The target is a co-chaperone DjlA N-terminal domain-containing protein from Bacteroidales.

Target sequence: MNVILSKQEKYAIVSVLIKIMEADGIIDPHEVEFLDGVLVDLNISEQEMEIIQEYDLGQDIAIIKQLSNEKMNAAKELFIKMAKCDGYADPRELQIISSLA

Starting nanobody, numbered sequentially along the chain: QVQLQESGGGLVQPGGSLTLSCAASGYGYRILMMGWFRQAPGKENEGVAAIVVFIDRTTYADSVKGRFTISRDNAKDTVYLRMNSLKPEDTAIYYCASLVRDLLTGRVTLYWGQGTQVTVSS

Predicted starting complex, target first:
């Protein structure tokens, strides 16, 4: 991430990443590795992860739709990378990403 | 630096149950994910069940959903796969796998156990 995000913006982005990772059944180790890398980059603690897991998709969408263009582009890049970790983007994952535009 | 030890396999009749366990040991690692894969004769390796540790979430292959349960002993780096209502199609070598981050280098590596045979036959 090359942008400075607020706490709530970080949490919403990570919450969406988790939902994309879980969208289509068994979780690929590449998705887990990608998510862990994002958590390290954003300095997300275990305590913060507990908060993040309480976010629902409606709350996520509300926060993400208020992002500046720069922040929105960075977030979408992460969402697309998560969806393509196994080389194939599931339609449900793509639907989640498009609903945030 | 991580070693995985599986146990609990064996021969069981259709409809029966088994519980597999996998213990991770070593130094200087953080476990990201632990889970089970299986390989039946003449088939490719497939994921069965996994737990993503840092979000405490479990996931299952559709073929085992409702019959298998994965759980983790947080204190011991040990996961269990409780397999109920076993079918001949579940016959396979079951491999424990663990995705870990090396705390010194930051490298992420997928480690595999040696496998334990599960056979479902009359």
């Amino acid at each position: 991430m090359n942008v400075i995000l607020s706490k709530q913006e970080k949490y919403a982005i990570v919450s969406v990443l988790i939902k994309i990772m879980e969208a289509d059944g068994i979780i690929d180790p590449h998705e887990v590795e990608f998510l862990d890398g994002v958590l390290v980059d954003l300095n997300i603690s275990e305590q913060e992860m507990e908060i993040i897991q309480e976010y629902d998709l409606g709350q996520d969408i509300a926060i993400i739709k208020q992002l500046s263009n720069e922040k929105m582009n960075a977030a979408k890049e992460l969402f697309i990378k998560m969806a393509k970790c196994d080389g194939y983007a599931d339609p449900r994952e793509l639907q989640i990403i498009s609903s945030l535009a | 630096q991580v070693q995985l030890q599986e146990s609990g396999g064996g021969l069981v009749q259709p409809g029966g149950s088994l519980t597999l366990s996998c213990a991770a040991s070593g130094y200087g690692y953080r476990i990201l994910m632990m889970g089970w894969f299986r390989q039946a004769p003449g088939k490719e390796n497939e994921g069965v069940a996994a737990i993503v540790v840092f979000i405490d979430r479990t996931t299952y292959a559709d073929s085992v959903k409702g019959r298998f349960t994965i759980s983790r002993d947080n204190a011991k780096d040990t996961v269990y796969l409780r397999m109920n209502s076993l079918k001949p199609e579940d016959t396979a070598i079951y491999y424990c796998a663990s995705l870990v981050r090396d705390l010194l280098t930051g490298r992420v590596t997928l480690y595999w156990g040696q496998g334990t045979q599960v056979t479902v036959s009359s």

Every structure and outcome here reflects how a prediction model sees the interface, and none is a laboratory measurement.

Round 1. Characterise the predicted effect of the binder replacements Leu32Arg, Thr59Leu and Leu99Gly on binding to the target.

Result: Strongly unfavourable. In CDR1, Arg32 turns packing against target Asp36 into a salt bridge, and elsewhere binder Ile55 gains target Leu35. However, Leu59 in CDR2 keeps only its packing on target Ile27, having no hydroxyl to bond with the backbone of target Gly25. Gly99 in CDR3 gives up the leucine's contacts with target Pro29, Val32 and Glu33. The losses probably outweigh the gains, though no single replacement can be blamed.

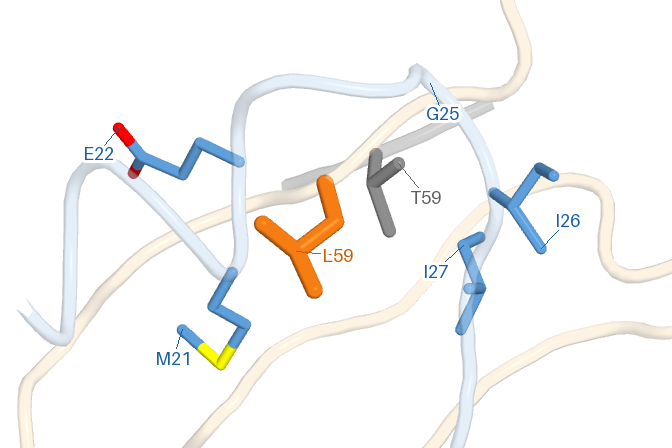
Thr59Leu near target Gly25 and Ile27, with the old side chain gray, the new one orange and target residues blue. In every panel, a dashed line is a polar contact in that particular model; the text counts only contacts that most of the models share.

Round 2. Do Leu32Phe, Arg57His and Thr59Ser, made in the starting design, weaken predicted binding?

Result: Yes, severely. The variant cannot be placed reliably on the target, so its contacts are unknown. The original Arg57, in CDR2, forms a salt bridge with target Glu22 and a hydrogen bond with target Gln53. A shorter, mostly neutral histidine may struggle to do the same, but the other replacements could also contribute.

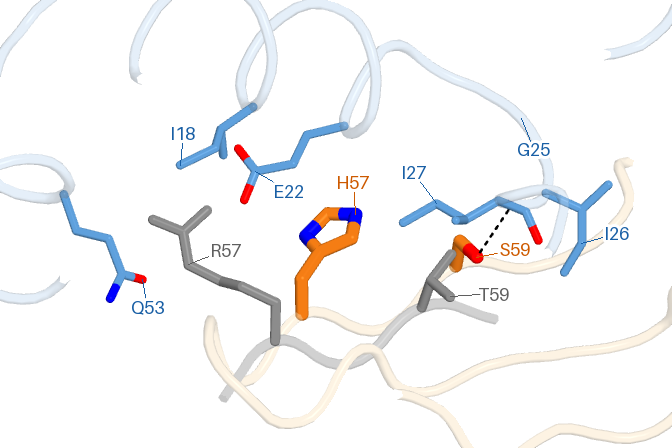
Thr59Ser and Arg57His, with target Glu22, Gly25, Ile27 and Gln53.

Round 3. Is binding predicted to be tighter or looser after Leu32Pro, Val52Ser and Arg101Lys?

Result: Much looser, again without a dependable bound structure. In the starting design, Leu32 rests on target Asp36, Arg101 in CDR3 pairs with that same acid, and Val52 in CDR2 touches target Ile27 and Val32. Proline restricts the backbone, serine removes nonpolar surface and lysine offers fewer hydrogen bonds than arginine. Any of these might matter.

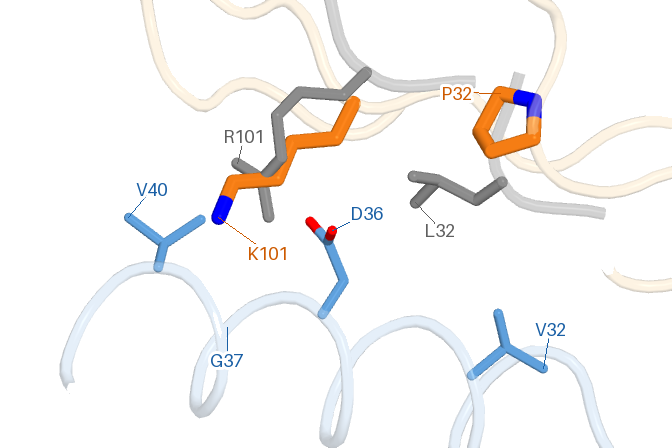
Arg101Lys and Leu32Pro near target Val32 and Asp36, with the variant laid onto the earlier design's pose.

Round 4. What effect is Leu32Ile alone expected to have on binding?

Result: Favourable: predicted binding improves. Isoleucine lies against target Asp36 just as leucine does, so the contacts do not explain the gain. Branching closer to the backbone may help CDR1 hold a suitable shape. Ile32 is carried forward in the best design so far.

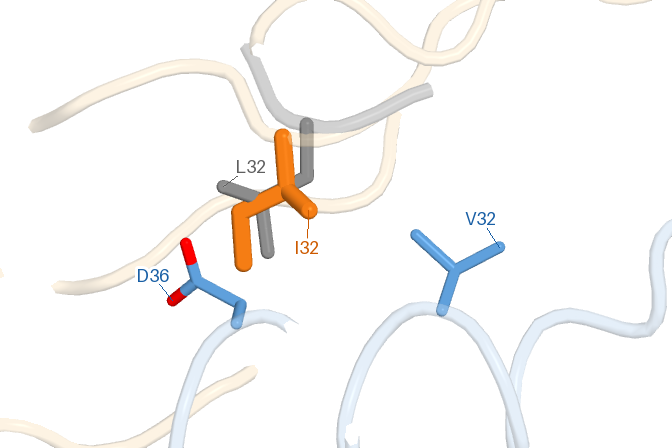
Leu32Ile beside target Val32 and Asp36.

Round 5. Does Val52Glu weaken binding in the model?

Result: Yes, it does. Glutamate keeps the valine's contact with target Val32 and reaches target Met21, which puts a charge among nonpolar side chains, probably at a cost. Binder Phe37 and Arg57 gain packing on target Ile27 and Glu22, respectively. However, Ile55 leaves target Ile18, and Arg57 loses its hydrogen bond to target Gln53.

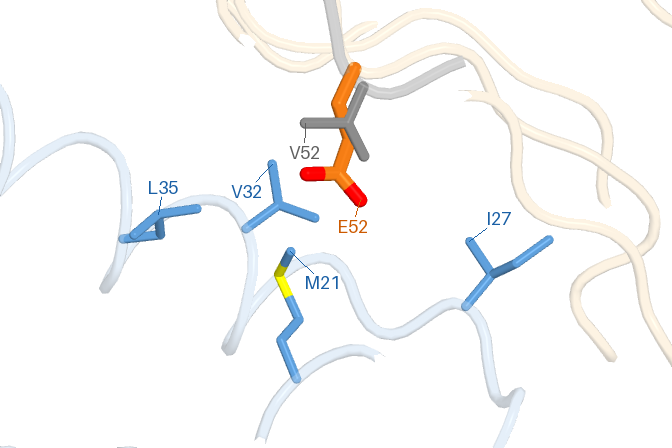
Val52Glu among target Met21, Ile27, Val32 and Leu35.

Round 6. Tighter or looser predicted binding after Arg57Tyr?

Result: Looser. The tyrosine rests against target Glu22, but the arginine's salt bridge to that residue and its hydrogen bond to target Gln53 are both gone. Simply touching the glutamate seems a poor substitute for pairing with its charge.

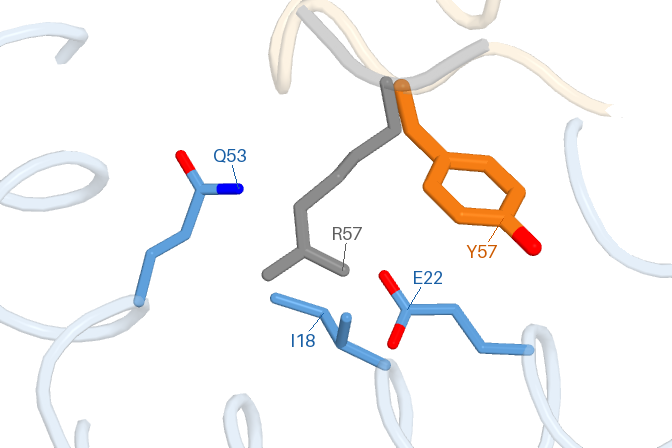
Arg57Tyr with target Ile18, Glu22 and Gln53.

Round 7. Characterise the modelled effect of Phe54Tyr on binding.

Result: Unfavourable: binding suffers. In the best design so far, this CDR2 phenylalanine lies on target Leu39, Glu46 and Met49. Tyrosine retains Leu39 and Glu46 but loses Met49, and the neighbouring binder Ile55 loses its backbone hydrogen bond to target Gln53. Accommodating the extra hydroxyl may nudge the loop out of place.

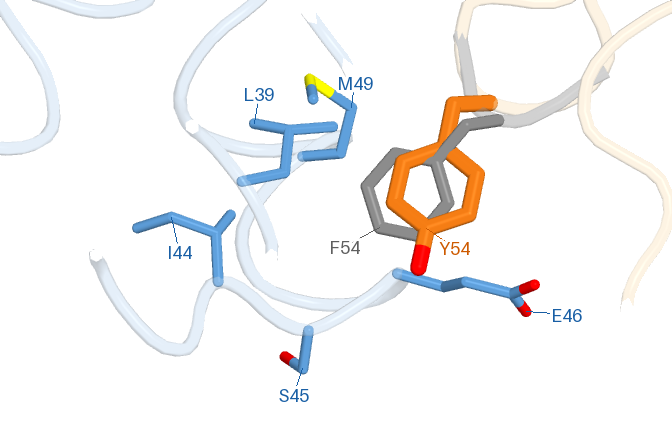
Phe54Tyr near target Leu39, Glu46 and Met49.

Round 8. Is Arg30His predicted to weaken binding?

Result: Yes, it is. Arg30 in CDR1 forms a salt bridge with target Asp36, whereas histidine makes no lasting contact with the target. Binder Thr59 also slips off target Ile27. Histidine probably lacks both the reach and the charge to engage the aspartate.

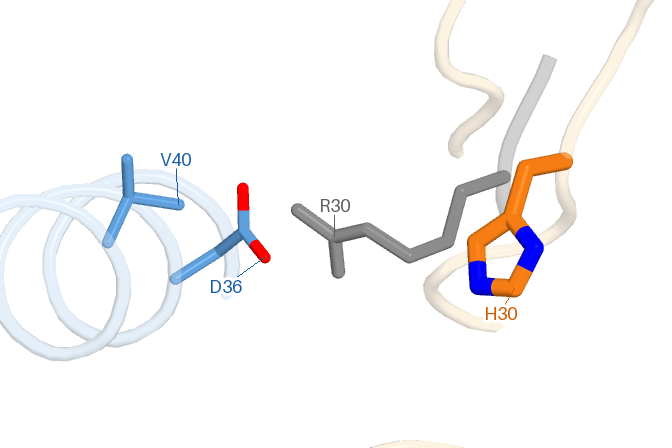
Arg30His with target Asp36 and Val40.

Round 9. Should binding be tighter or looser after Arg57Val?

Result: Looser, by prediction. The short, nonpolar valine only grazes target Glu22 and Gln53, replacing neither the salt bridge nor the hydrogen bond. With tyrosine also falling short, the position appears to need arginine's length and positive, hydrogen-bonding tip.

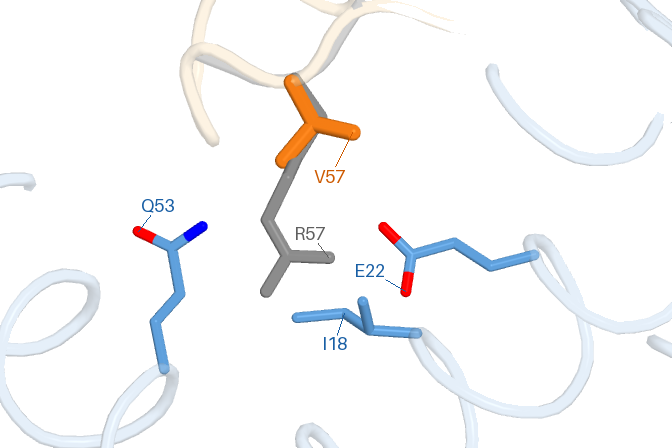
Arg57Val with target Ile18, Glu22 and Gln53.

Round 10. How is Phe54Ile expected to affect binding?

Result: Favourably: predicted binding improves. Isoleucine keeps target Leu39 and trades the ring's contacts with Glu46 and Met49 for Val32, Leu35 and Asp36 along a target helix. Phenylalanine touches these same residues in the starting design, so a compact aliphatic side chain may simply settle there more readily. Ile54 joins Ile32 in the best design so far.

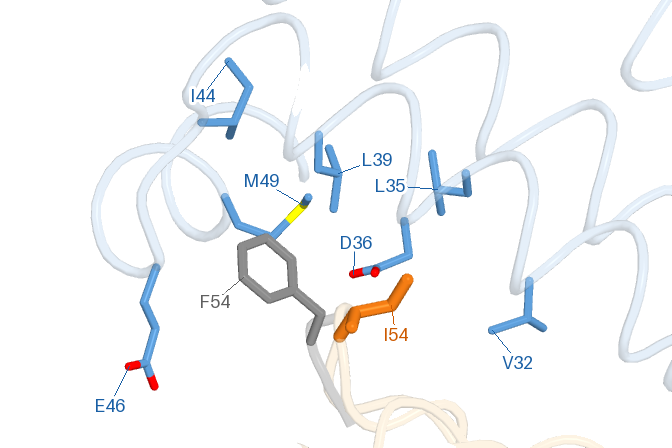
Phe54Ile with target Val32, Leu35, Asp36, Leu39, Glu46 and Met49.

Round 11. Does Val108Leu weaken the predicted interaction?

Result: Yes, greatly. Either side chain at this CDR3 position touches target Glu33, but with leucine, binder Leu99 and the framework residue Phe37 both lose target Pro29. The longer side chain may push this edge of the interface apart, although the contacts only partly explain so large a drop.

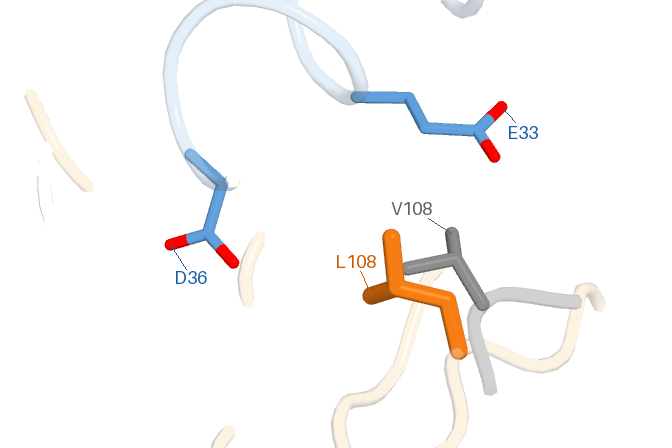
Val108Leu beside target Glu33 and Asp36.

Round 12. Tighter or looser modelled binding after Ile55Leu?

Result: Neither, really. Leucine preserves this CDR2 residue's packing on target Ile18 and Met49 and its backbone hydrogen bond to Gln53, adding packing on Leu35 and Gln53. Binder Arg57 also gains packing on Gln53, while Ile54 loses target Val32. The site seems to accept either aliphatic shape, and Ile55 stays.

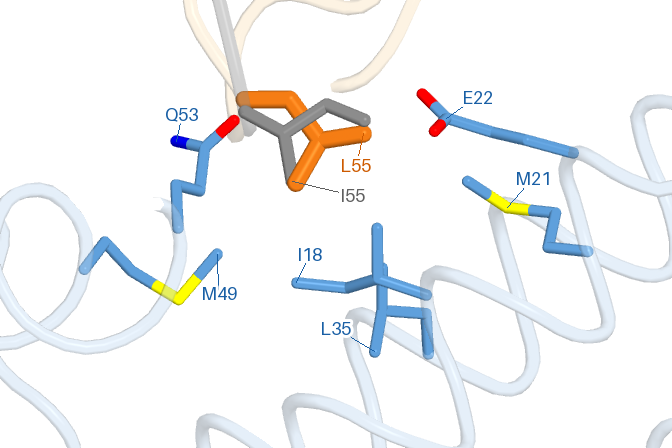
Ile55Leu among target Ile18, Leu35, Met49 and Gln53.

Round 13. Characterise the computed effect of Ile54Arg on binding.

Result: Unfavourable: binding suffers. Arginine keeps target Leu39, forms a salt bridge with Asp36 and bonds to the backbone of Ile44, but abandons Val32 and Leu35. Binder Met33 also loses target Pro29. Since Asp36 already pairs with binder Arg30 and Arg101, another positive charge probably adds less than the lost nonpolar packing provides.

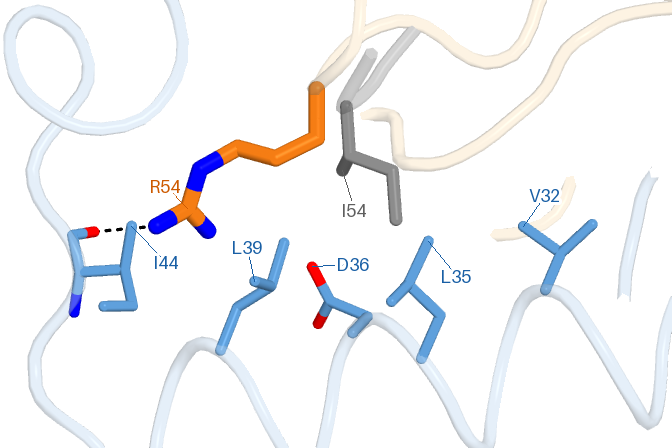
Ile54Arg with target Val32, Leu35, Asp36, Leu39 and Ile44.

Round 14. Does the model expect Ile55Phe to weaken binding?

Result: Yes, by a wide margin. The ring keeps target Ile18 and Met49 and also packs against Met21, Leu35 and Gln53, yet the backbone hydrogen bond to Gln53 disappears. Binder Ile54 loses target Val32, and Leu99 loses target Pro29. As leucine is tolerated, the likely problem is bulk that keeps the loop from seating properly.

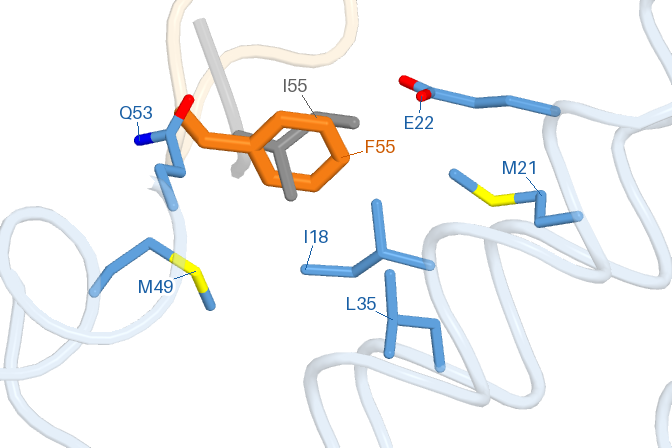
Ile55Phe among target Ile18, Met21, Leu35, Met49 and Gln53.

Round 15. Is predicted binding tighter or looser after Ile54His, Ile55Ser and Leu110Ala?

Result: Far looser, with no trustworthy placement on the target. Both CDR2 isoleucines, which cover target residues including Ile18, Leu35, Leu39 and Met49, become polar. Leu110 in CDR3, which rests on target Pro29, shrinks to alanine. Losing so much nonpolar surface is a plausible cause, though the individual effects cannot be separated.

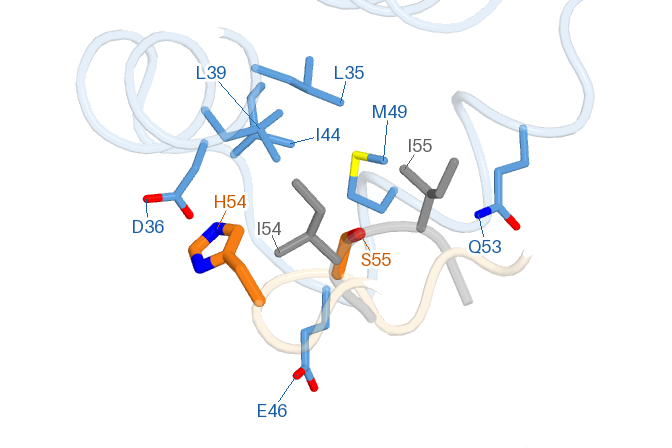
Ile54His and Ile55Ser near target Leu35, Leu39, Met49 and Gln53.

Round 16. What is the predicted effect of Arg101Tyr on binding?

Result: Strongly unfavourable. The arginine's salt bridge with target Asp36 gives way to a tyrosine that hardly brushes it. This single replacement suggests that charge pairing between CDR3 and Asp36 is a major support of the interface, one that binder Arg30 cannot supply alone.

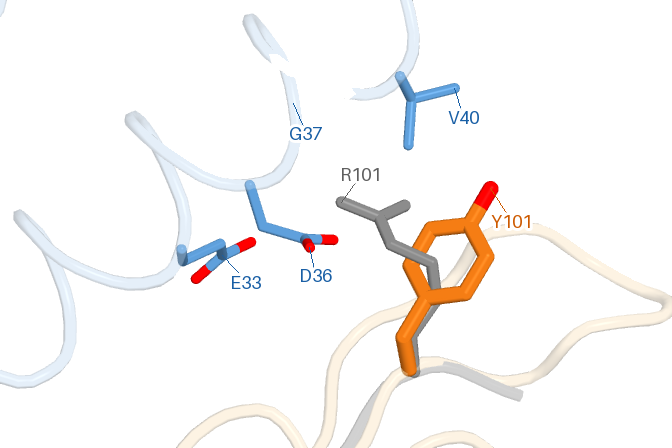
Arg101Tyr near target Glu33 and Asp36.

Round 17. Do Ile55His, Leu99Phe and Val108Tyr together weaken modelled binding?

Result: Yes, sharply. His55 touches target Met21 and Gln53 and bonds to Glu22, but loses Ile18, Met49 and the backbone bond to Gln53. Phe99 keeps target Glu33 while losing Pro29 and Val32. Tyr108 stays on target Glu33 and adds packing and a hydrogen bond to Asp36.

Binder Ile32 gains target Val32, but Met33 and Ile54 lose it, and Phe37 leaves target Pro29. The rings may collectively disrupt more packing than their new bonds repay.

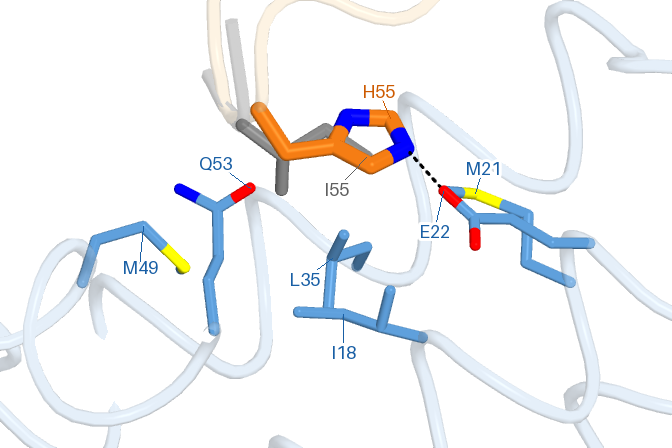
Ile55His with target Ile18, Met21, Glu22, Met49 and Gln53.

Round 18. Tighter or looser binding, by prediction, after Tyr29Val, Val52Ile and Val100Asp?

Result: Tighter. Binder positions 29 in CDR1 and 100 in CDR3 make no persistent target contact before or after. Ile52 only skims target Met21 and Val32, where valine packs on Val32, and Leu99 loses target Pro29. The contacts do not account for the gain, which might come from loop shape and cannot be credited to any one replacement. All three enter the best design so far.

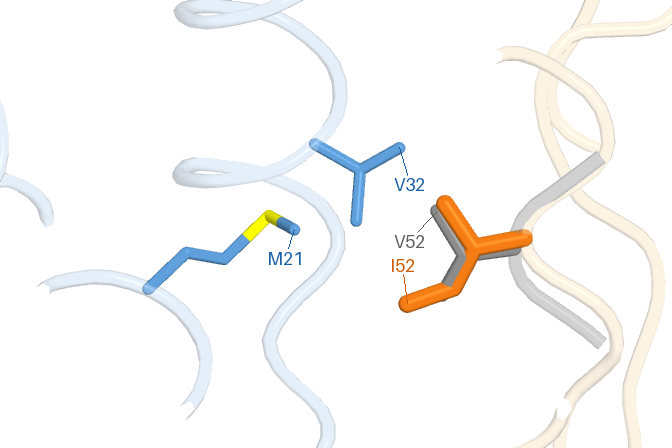
Val52Ile beside target Met21 and Val32.

Round 19. Characterise the expected effect of Ile55Asn on binding.

Result: Unfavourable: predicted binding suffers. Asparagine retains target Met49 and the backbone bond to Gln53 and packs on Gln53 too, but it loses Ile18. Binder Leu99 regains target Pro29, which does not make up the difference. A polar amide probably suits this largely nonpolar site less well than isoleucine or leucine.

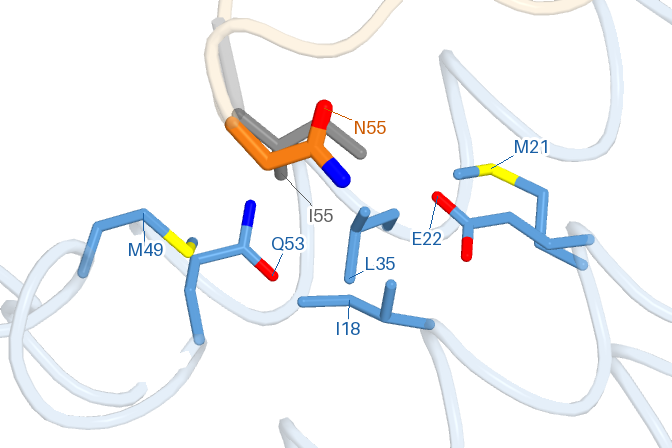
Ile55Asn with target Ile18, Met49 and Gln53.

The best design overall comes from round 18 and carries Tyr29Val, Leu32Ile, Val52Ile, Phe54Ile and Val100Asp. Its interface is modelled with confidence, and it is predicted to bind far better than the starting nanobody.

Final sequence: QVQLQESGGGLVQPGGSLTLSCAASGYGVRIIMMGWFRQAPGKENEGVAAIIVIIDRTTYADSVKGRFTISRDNAKDTVYLRMNSLKPEDTAIYYCASLDRDLLTGRVTLYWGQGTQVTVSS

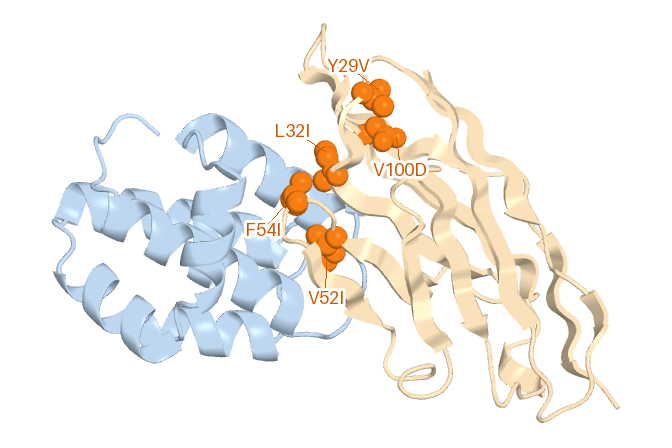
The whole final complex, with the target pale blue, the binder pale orange and side chains that differ from the start as orange spheres.

For this target, the predictions favor arginines facing its acidic residues. Binder Arg30 and Arg101 pair with target Asp36, while Arg57 engages target Glu22 and Gln53. Every tested replacement of these arginines fares worse, with Arg101Tyr the most costly of those made alone.

They also favor medium-sized aliphatic side chains on the target's helices. Isoleucine does best at binder position 54, against target Leu35, Asp36 and Leu39. Isoleucine or leucine suits position 55, against target Ile18 and Met49, with the backbone bonded to Gln53. Isoleucine is preferred to leucine at binder position 32, and valine to leucine at 108. Around these, binder Met33, Phe37, Leu99 and Leu110 together cover target Pro29, Val32 and Glu33, and Thr59 rests on target Ile27. Binder Val29, Ile52 and Asp100 are supported only as a set.

The changes to avoid, on these predictions, are an acid at binder position 52, an aromatic ring or arginine at 54, a bulky or polar residue at 55 and extra size at 108. Added contacts tend not to pay when they displace the existing packing and hydrogen bonds.